# Side-chain recognition at a helical site on a DUF3764 protein

A methionine projects from a helix of the target, a bacterial DUF3764 domain-containing protein, into a site that mixes nonpolar side chains with acids and amides. An 88-residue minibinder was modelled against this site and varied by substitution. All structures and outcomes were computed rather than measured, so the effects on binding may be mistaken.

Target sequence: MTETTVLDFRLSNSFEEYRDHMNAPEQQAMFAQMGVSTFYIGVCKDDPTRATVMFQGPENVLHDVFINPETKPVVEASGHVYDGTVITRWLA

Starting binder: MKKKKKIKEFIILFLIFHVIYEFIKEQGFDKKAVEPDIVQLVEQAPNLGPEELINKFIEVFKKKGVSKEKLKKLYKKMKKVVKKVLNN

That methionine, Met30, met the binder's first two helices. Helix 1 also lay along target Met34, Val61, Val65 and Val74, while helix 2 covered target Pro25, Glu26 and Ala29. Each mutant was made from, and compared with, the best binder so far, called the working design.

## 1. H18R

Binder His18, in helix 1, rested against target Val74. With arginine there, predicted affinity decreased sharply. Arg18 reached target Pro73 and Ala77 and hydrogen-bonded to the Pro73 backbone, but left Val74, and binder Ile11 and Phe14 lost some packing. The long, charged side chain probably disturbed the seating of the helix.

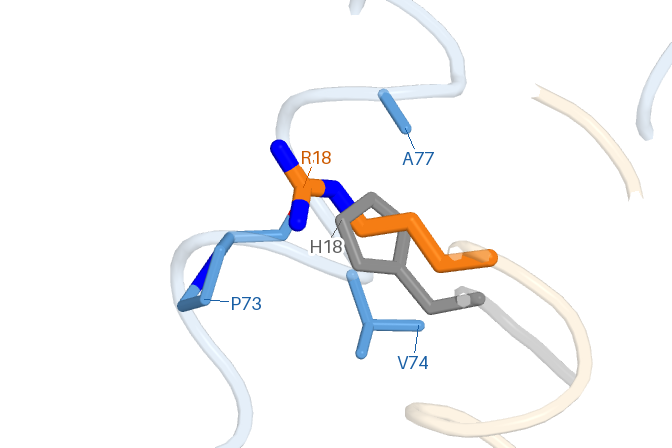
H18R near target Pro73, Val74 and Ala77, with the old side chain gray, the new one orange and target residues blue. Here and below, any dashes link polar atoms that lie close in one sampled model; the text counts only contacts that most of the models share.

## 2. L13F

Leu13 of binder helix 1 touched target Met30 and Gln33. Phenylalanine left predicted binding essentially unchanged. The ring kept only the Met30 contact, so its extra bulk apparently found no useful surface.

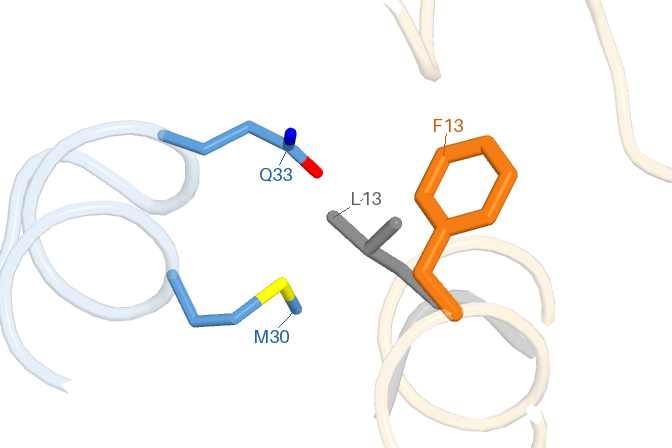
L13F beside target Met30 and Gln33.

## 3. K5R

Binder Lys5, early in helix 1, had no lasting contact with the target. The calculation was indifferent to arginine, which preserved the charge and likewise found no partner.

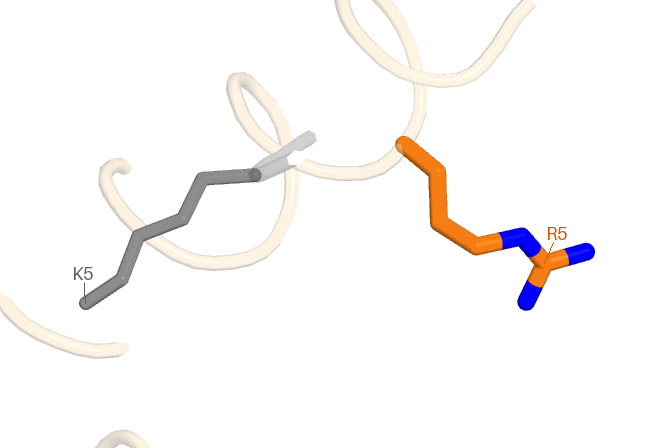
K5R, with the old binder overlaid on the new pose and no target residue near enough to draw.

## 4. I7V+F14Y

In binder helix 1, Ile7 touched target Val61, Asp64 and Val65, while Phe14 nestled among Met30, Phe31, Met34, Val65 and Val74. The double mutant was a poorer predicted binder. Val7 fell short of Val61, and Tyr14 retained only Met30 and Val74. Either the shorter branch or a hydroxyl in a nonpolar pocket could have been responsible.

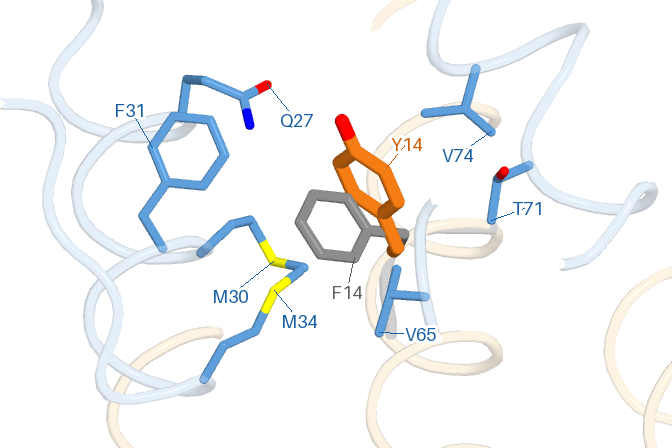
F14Y among target Met30, Phe31, Met34, Val65 and Val74.

## 5. I11L

Binder Ile11 fitted against target Val65, Asn68 and Thr71. Its isomer leucine was predicted to diminish binding. Of those partners only Asn68 remained, suggesting that this spot reads the shape of a side chain as well as its hydrophobicity.

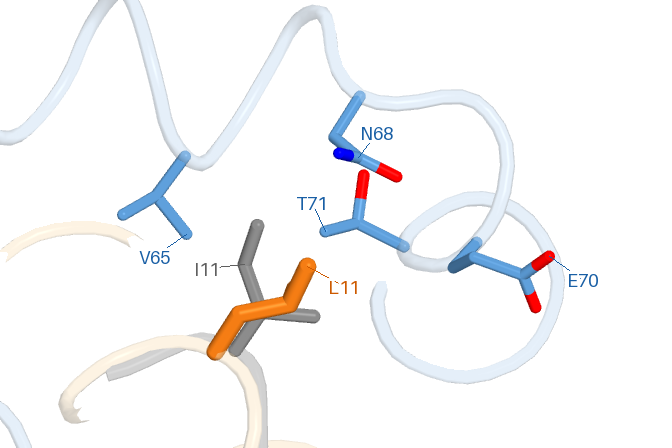
I11L near target Val65, Asn68 and Thr71.

## 6. I7M+F14E

These substitutions replaced binder Ile7 and Phe14, which shared target Val65 as a partner. The calculation strongly disfavored the pair, and no reliable binding geometry emerged. Burying a carboxylate among methionines and valines is costly, making Glu14 the likelier cause, although Met7 was never tested alone.

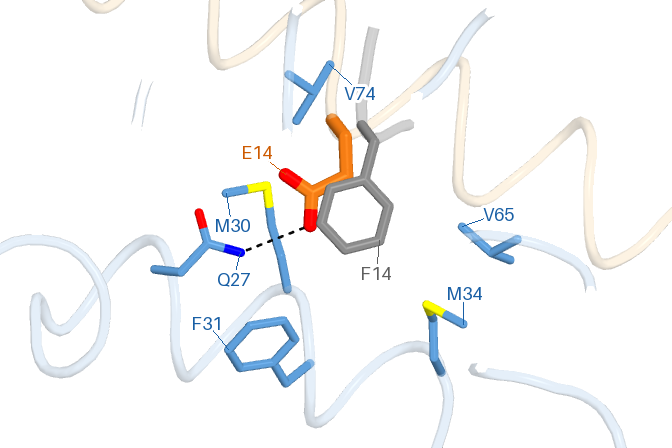
F14E with target Met30, Phe31, Met34, Val65 and Val74.

## 7. K31H+E35N

In binder helix 2, Lys31 grazed target Ala24 and Glu26, while Glu35 touched Pro25 and sat near the like charge of Glu26. Predicted affinity hardly moved. His31 hydrogen-bonded to Glu26, and Asn35 removed the repulsion but drew away from Pro25. Gains and losses may have cancelled.

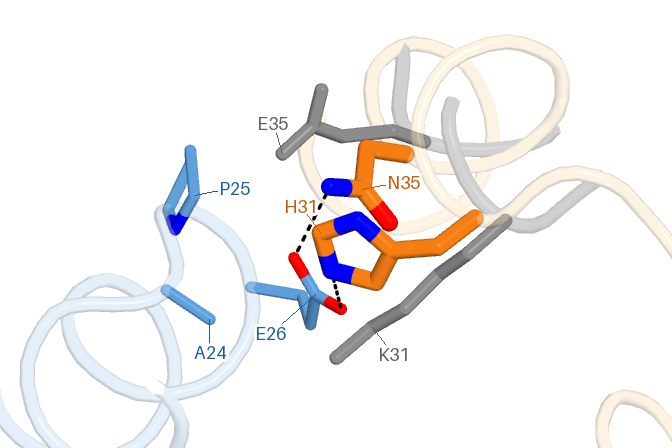
K31H+E35N beside target Ala24, Pro25 and Glu26.

## 8. Y21F

Binder Tyr21, in helix 1, only brushed target His21. Removing its hydroxyl made no appreciable difference to predicted binding. Phe21 had no persistent contact, so little seemed to depend on this position at that stage.

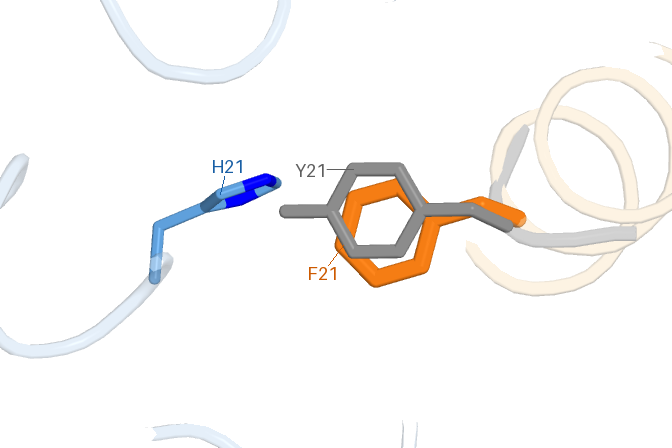
Y21F near target His21.

## 9. F17L

Phe17 of binder helix 1 lay against target Glu26 and Met30. The leucine mutant was a better predicted binder and became the working design. Leu17 touched only Met30, which binder Phe10 now reached too. The smaller side chain may have let the helix settle around the methionine.

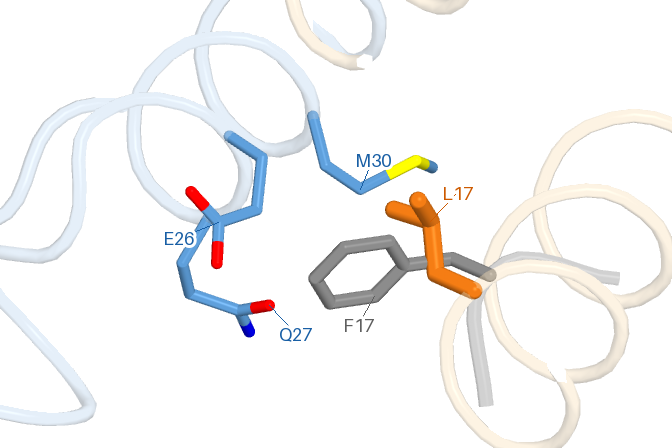
F17L beside target Glu26, Gln27 and Met30.

## 10. I11Q+P46H

Binder Ile11 contacted target Val65, Asn68 and Thr71, and Pro46 in helix 2 leaned on target Gln33. This mutant was predicted to bind far worse. His46 hydrogen-bonded to Gln33, but Gln11 kept only Asn68, and binder Ile7 and Phe10 both lost Val65. The damage at position 11 resembled that from leucine, though replacing the proline may also have mattered.

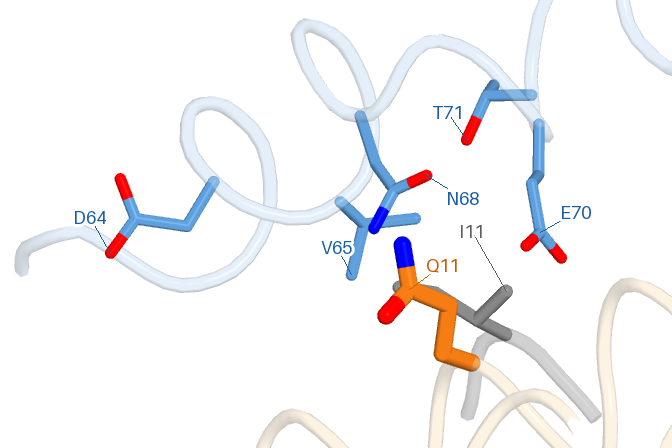
I11Q near target Val65, Asn68 and Thr71.

## 11. F14W

Binder Phe14 occupied the pocket lined by target Met30, Phe31, Met34, Val65 and Val74. Predicted affinity decreased with tryptophan. The indole reached Thr71 and Val75 but lost Met34, while binder Ile7 and Phe10 parted from target Val61. In this design, the larger ring seemed to be accommodated at its neighbors' expense.

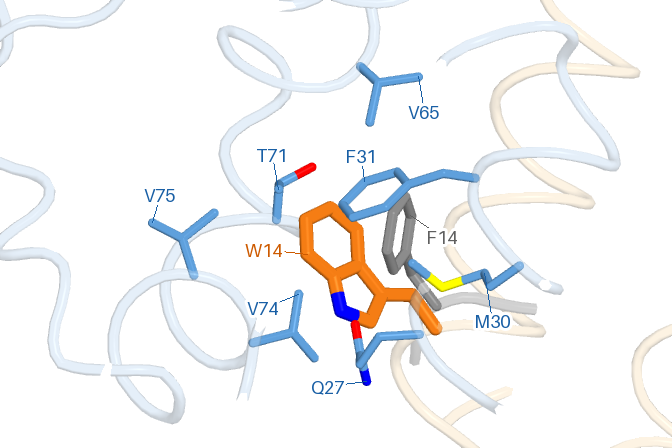
F14W among target Met30, Phe31, Val65, Thr71, Val74 and Val75.

## 12. I7L+F23V

Binder Ile7 met target Val61, Asp64 and Val65, whereas Phe23, farther along helix 1, was off the interface. The pair was neutral in the calculation. Leu7 gave up Val61, Val23 made no contact, and binder Phe14 shifted toward target Thr71 and Val75. Position 7 apparently allowed some variation in aliphatic shape.

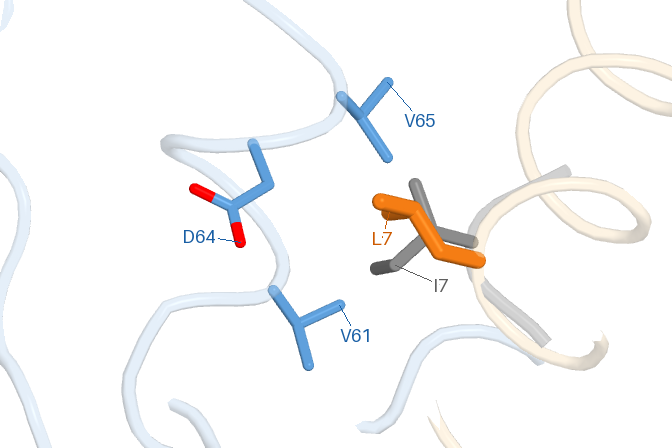
I7L beside target Val61, Asp64 and Val65.

## 13. K3Y

Binder Lys3, near the start of helix 1, had no regular partner on the target. Tyrosine was predicted to boost binding and was carried forward. It hydrogen-bonded to target Asp64 and the backbone of loop residue Asn60. This new anchor plausibly outweighed some packing lost by binder Phe10 and Phe14.

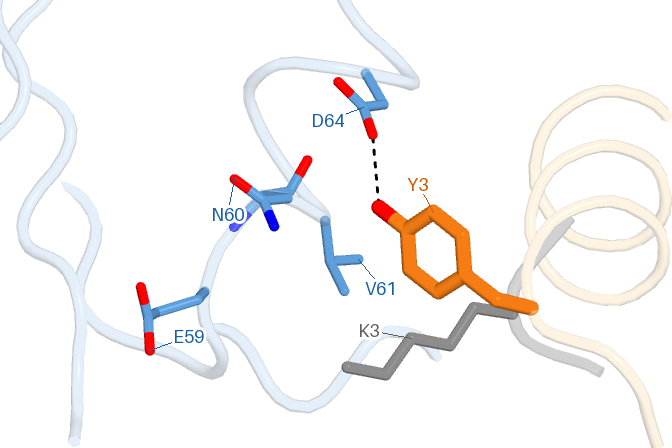
K3Y near target Glu59, Asn60, Val61 and Asp64.

## 14. L13R+L53I

Binder Leu13 now touched only target Met30, and Leu53 in helix 3 lay away from the target. The calculation favored the pair, and both entered the working design. Arg13 kept Met30 and hydrogen-bonded to Gln33, while binder Phe14 regained target Phe31, Met34 and Val65. Arginine's aliphatic stem and polar tip suit such a mixed surface, but an indirect contribution from Ile53, which made no contact, could not be excluded.

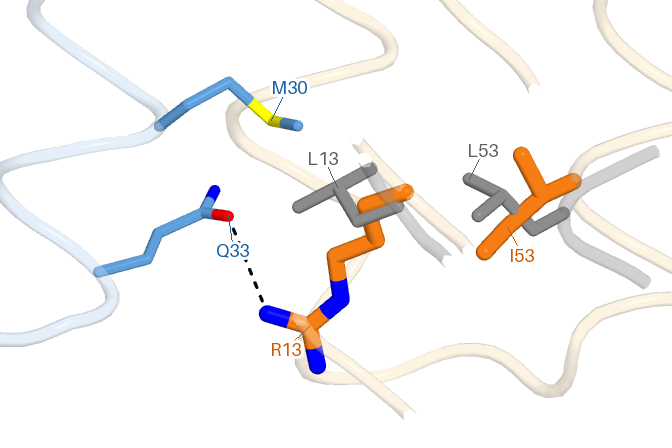
L13R+L53I with target Met30 and Gln33.

## 15. F14W+F57Y

Binder Phe14 again filled its nonpolar pocket, while Phe57 in helix 3 had no target partner. The mutant was predicted to bind about as well as the working design. Trp14 lost target Met34 but added Thr71 and a hydrogen bond to Gln27, perhaps an even trade. Tyr57 stayed off the interface.

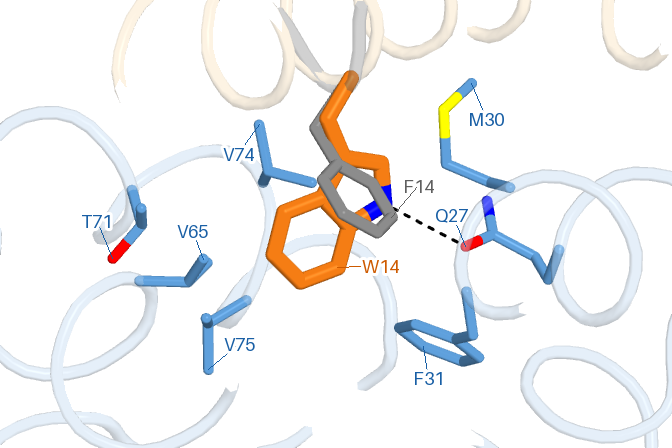
F14W among target Gln27, Met30, Phe31, Val65, Thr71 and Val74.

## 16. F14W

Here binder Phe14, seated between target Met30 and Val74, was replaced alone. Predicted affinity again held level, so Tyr57 had not been needed to offset the tryptophan. Trp14 hydrogen-bonded to target Gln27, an interaction absent in mutant 11. That may explain why the same substitution was tolerated in this later design.

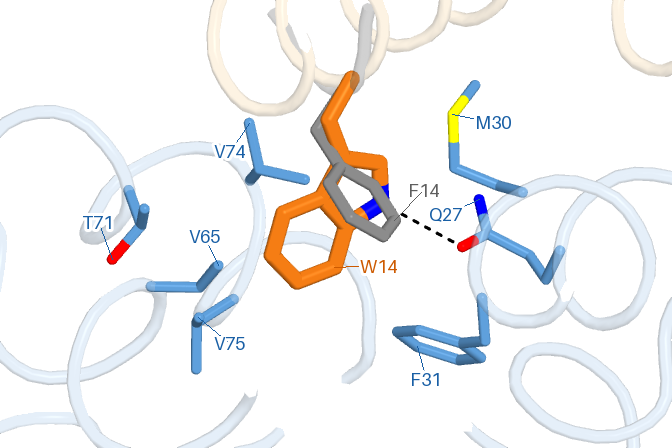
F14W with target Gln27, Met30, Phe31, Val65, Thr71, Val74 and Val75.

## 17. V42L+K84V

Val42 of binder helix 2 sat on target Ala29 and Met30, and Lys84 of helix 4 formed a salt bridge with target Glu70. Together the substitutions were predicted to diminish binding. Leu42 exchanged Ala29 for Glu26, Val84 scarcely reached Glu70, and binder Val85 lost that contact. The missing ion pair was a plausible cause, though inseparable from the added bulk at position 42.

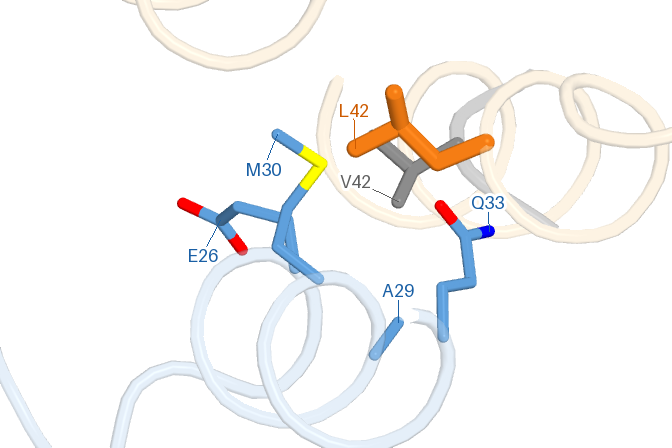
V42L near target Glu26, Ala29, Met30 and Gln33.

## 18. I38H

Binder Ile38, in helix 2, rested on target Glu26. Histidine made a much poorer predicted binder. It still touched Glu26, but binder Ile11 lost target Thr71 and Arg13 lost its hydrogen bond to Gln33. These distant changes did not readily explain so large an effect.

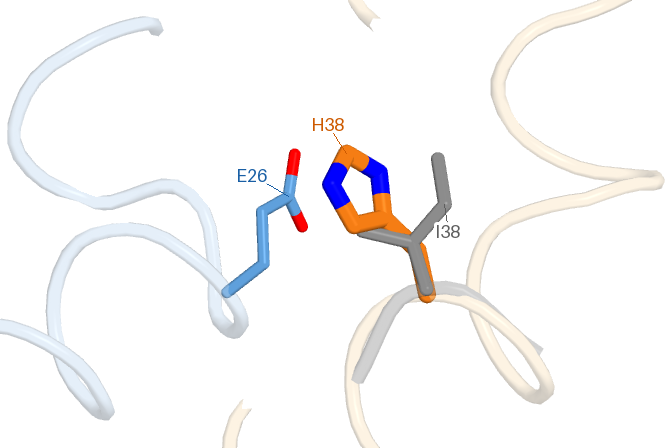
I38H beside target Glu26.

## What the target asks of a binder

The best design carried K3Y+L13R+F17L+L53I and was predicted to bind far better than the start, with a confidently modelled interface.

Final binder: MKYKKKIKEFIIRFLILHVIYEFIKEQGFDKKAVEPDIVQLVEQAPNLGPEEIINKFIEVFKKKGVSKEKLKKLYKKMKKVVKKVLNN

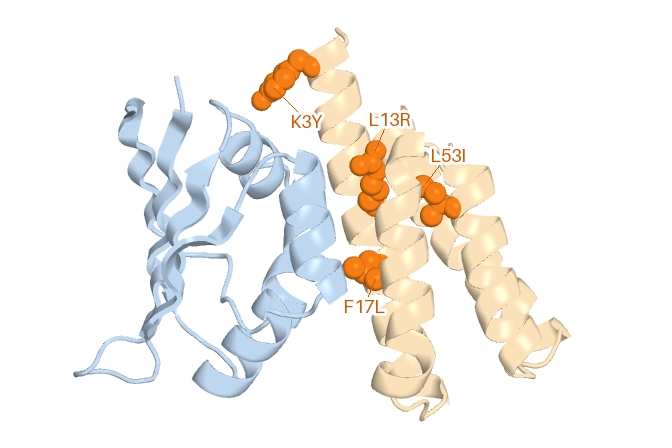
The final complex, with the target pale blue, the binder pale orange and side chains that differ from the start as orange spheres.

The predictions favor a nonpolar face on binder helix 1, formed by Ile7, Phe10, Ile11 and Phe14, against the target's methionines and valines. Position 11 preferred isoleucine to leucine, and position 14 suited phenylalanine, with tryptophan at best its equal. Leucine was favored over phenylalanine at position 17.

Around that core, the calculations favor side chains that combine packing with hydrogen bonding: Tyr3 toward target Asn60 and Asp64, and probably Arg13 across Met30 and Gln33. They also support keeping binder His18 on target Val74, Ile38 on Glu26 and, less certainly, Val42 on Ala29 and Lys84 paired with Glu70.

Arginine at binder position 18 and histidine at 38 are best avoided in these models, as probably are polar replacements at 11 and 14. A new hydrogen bond did not rescue predicted binding in mutants 1 and 10, where the nonpolar face lost its fit.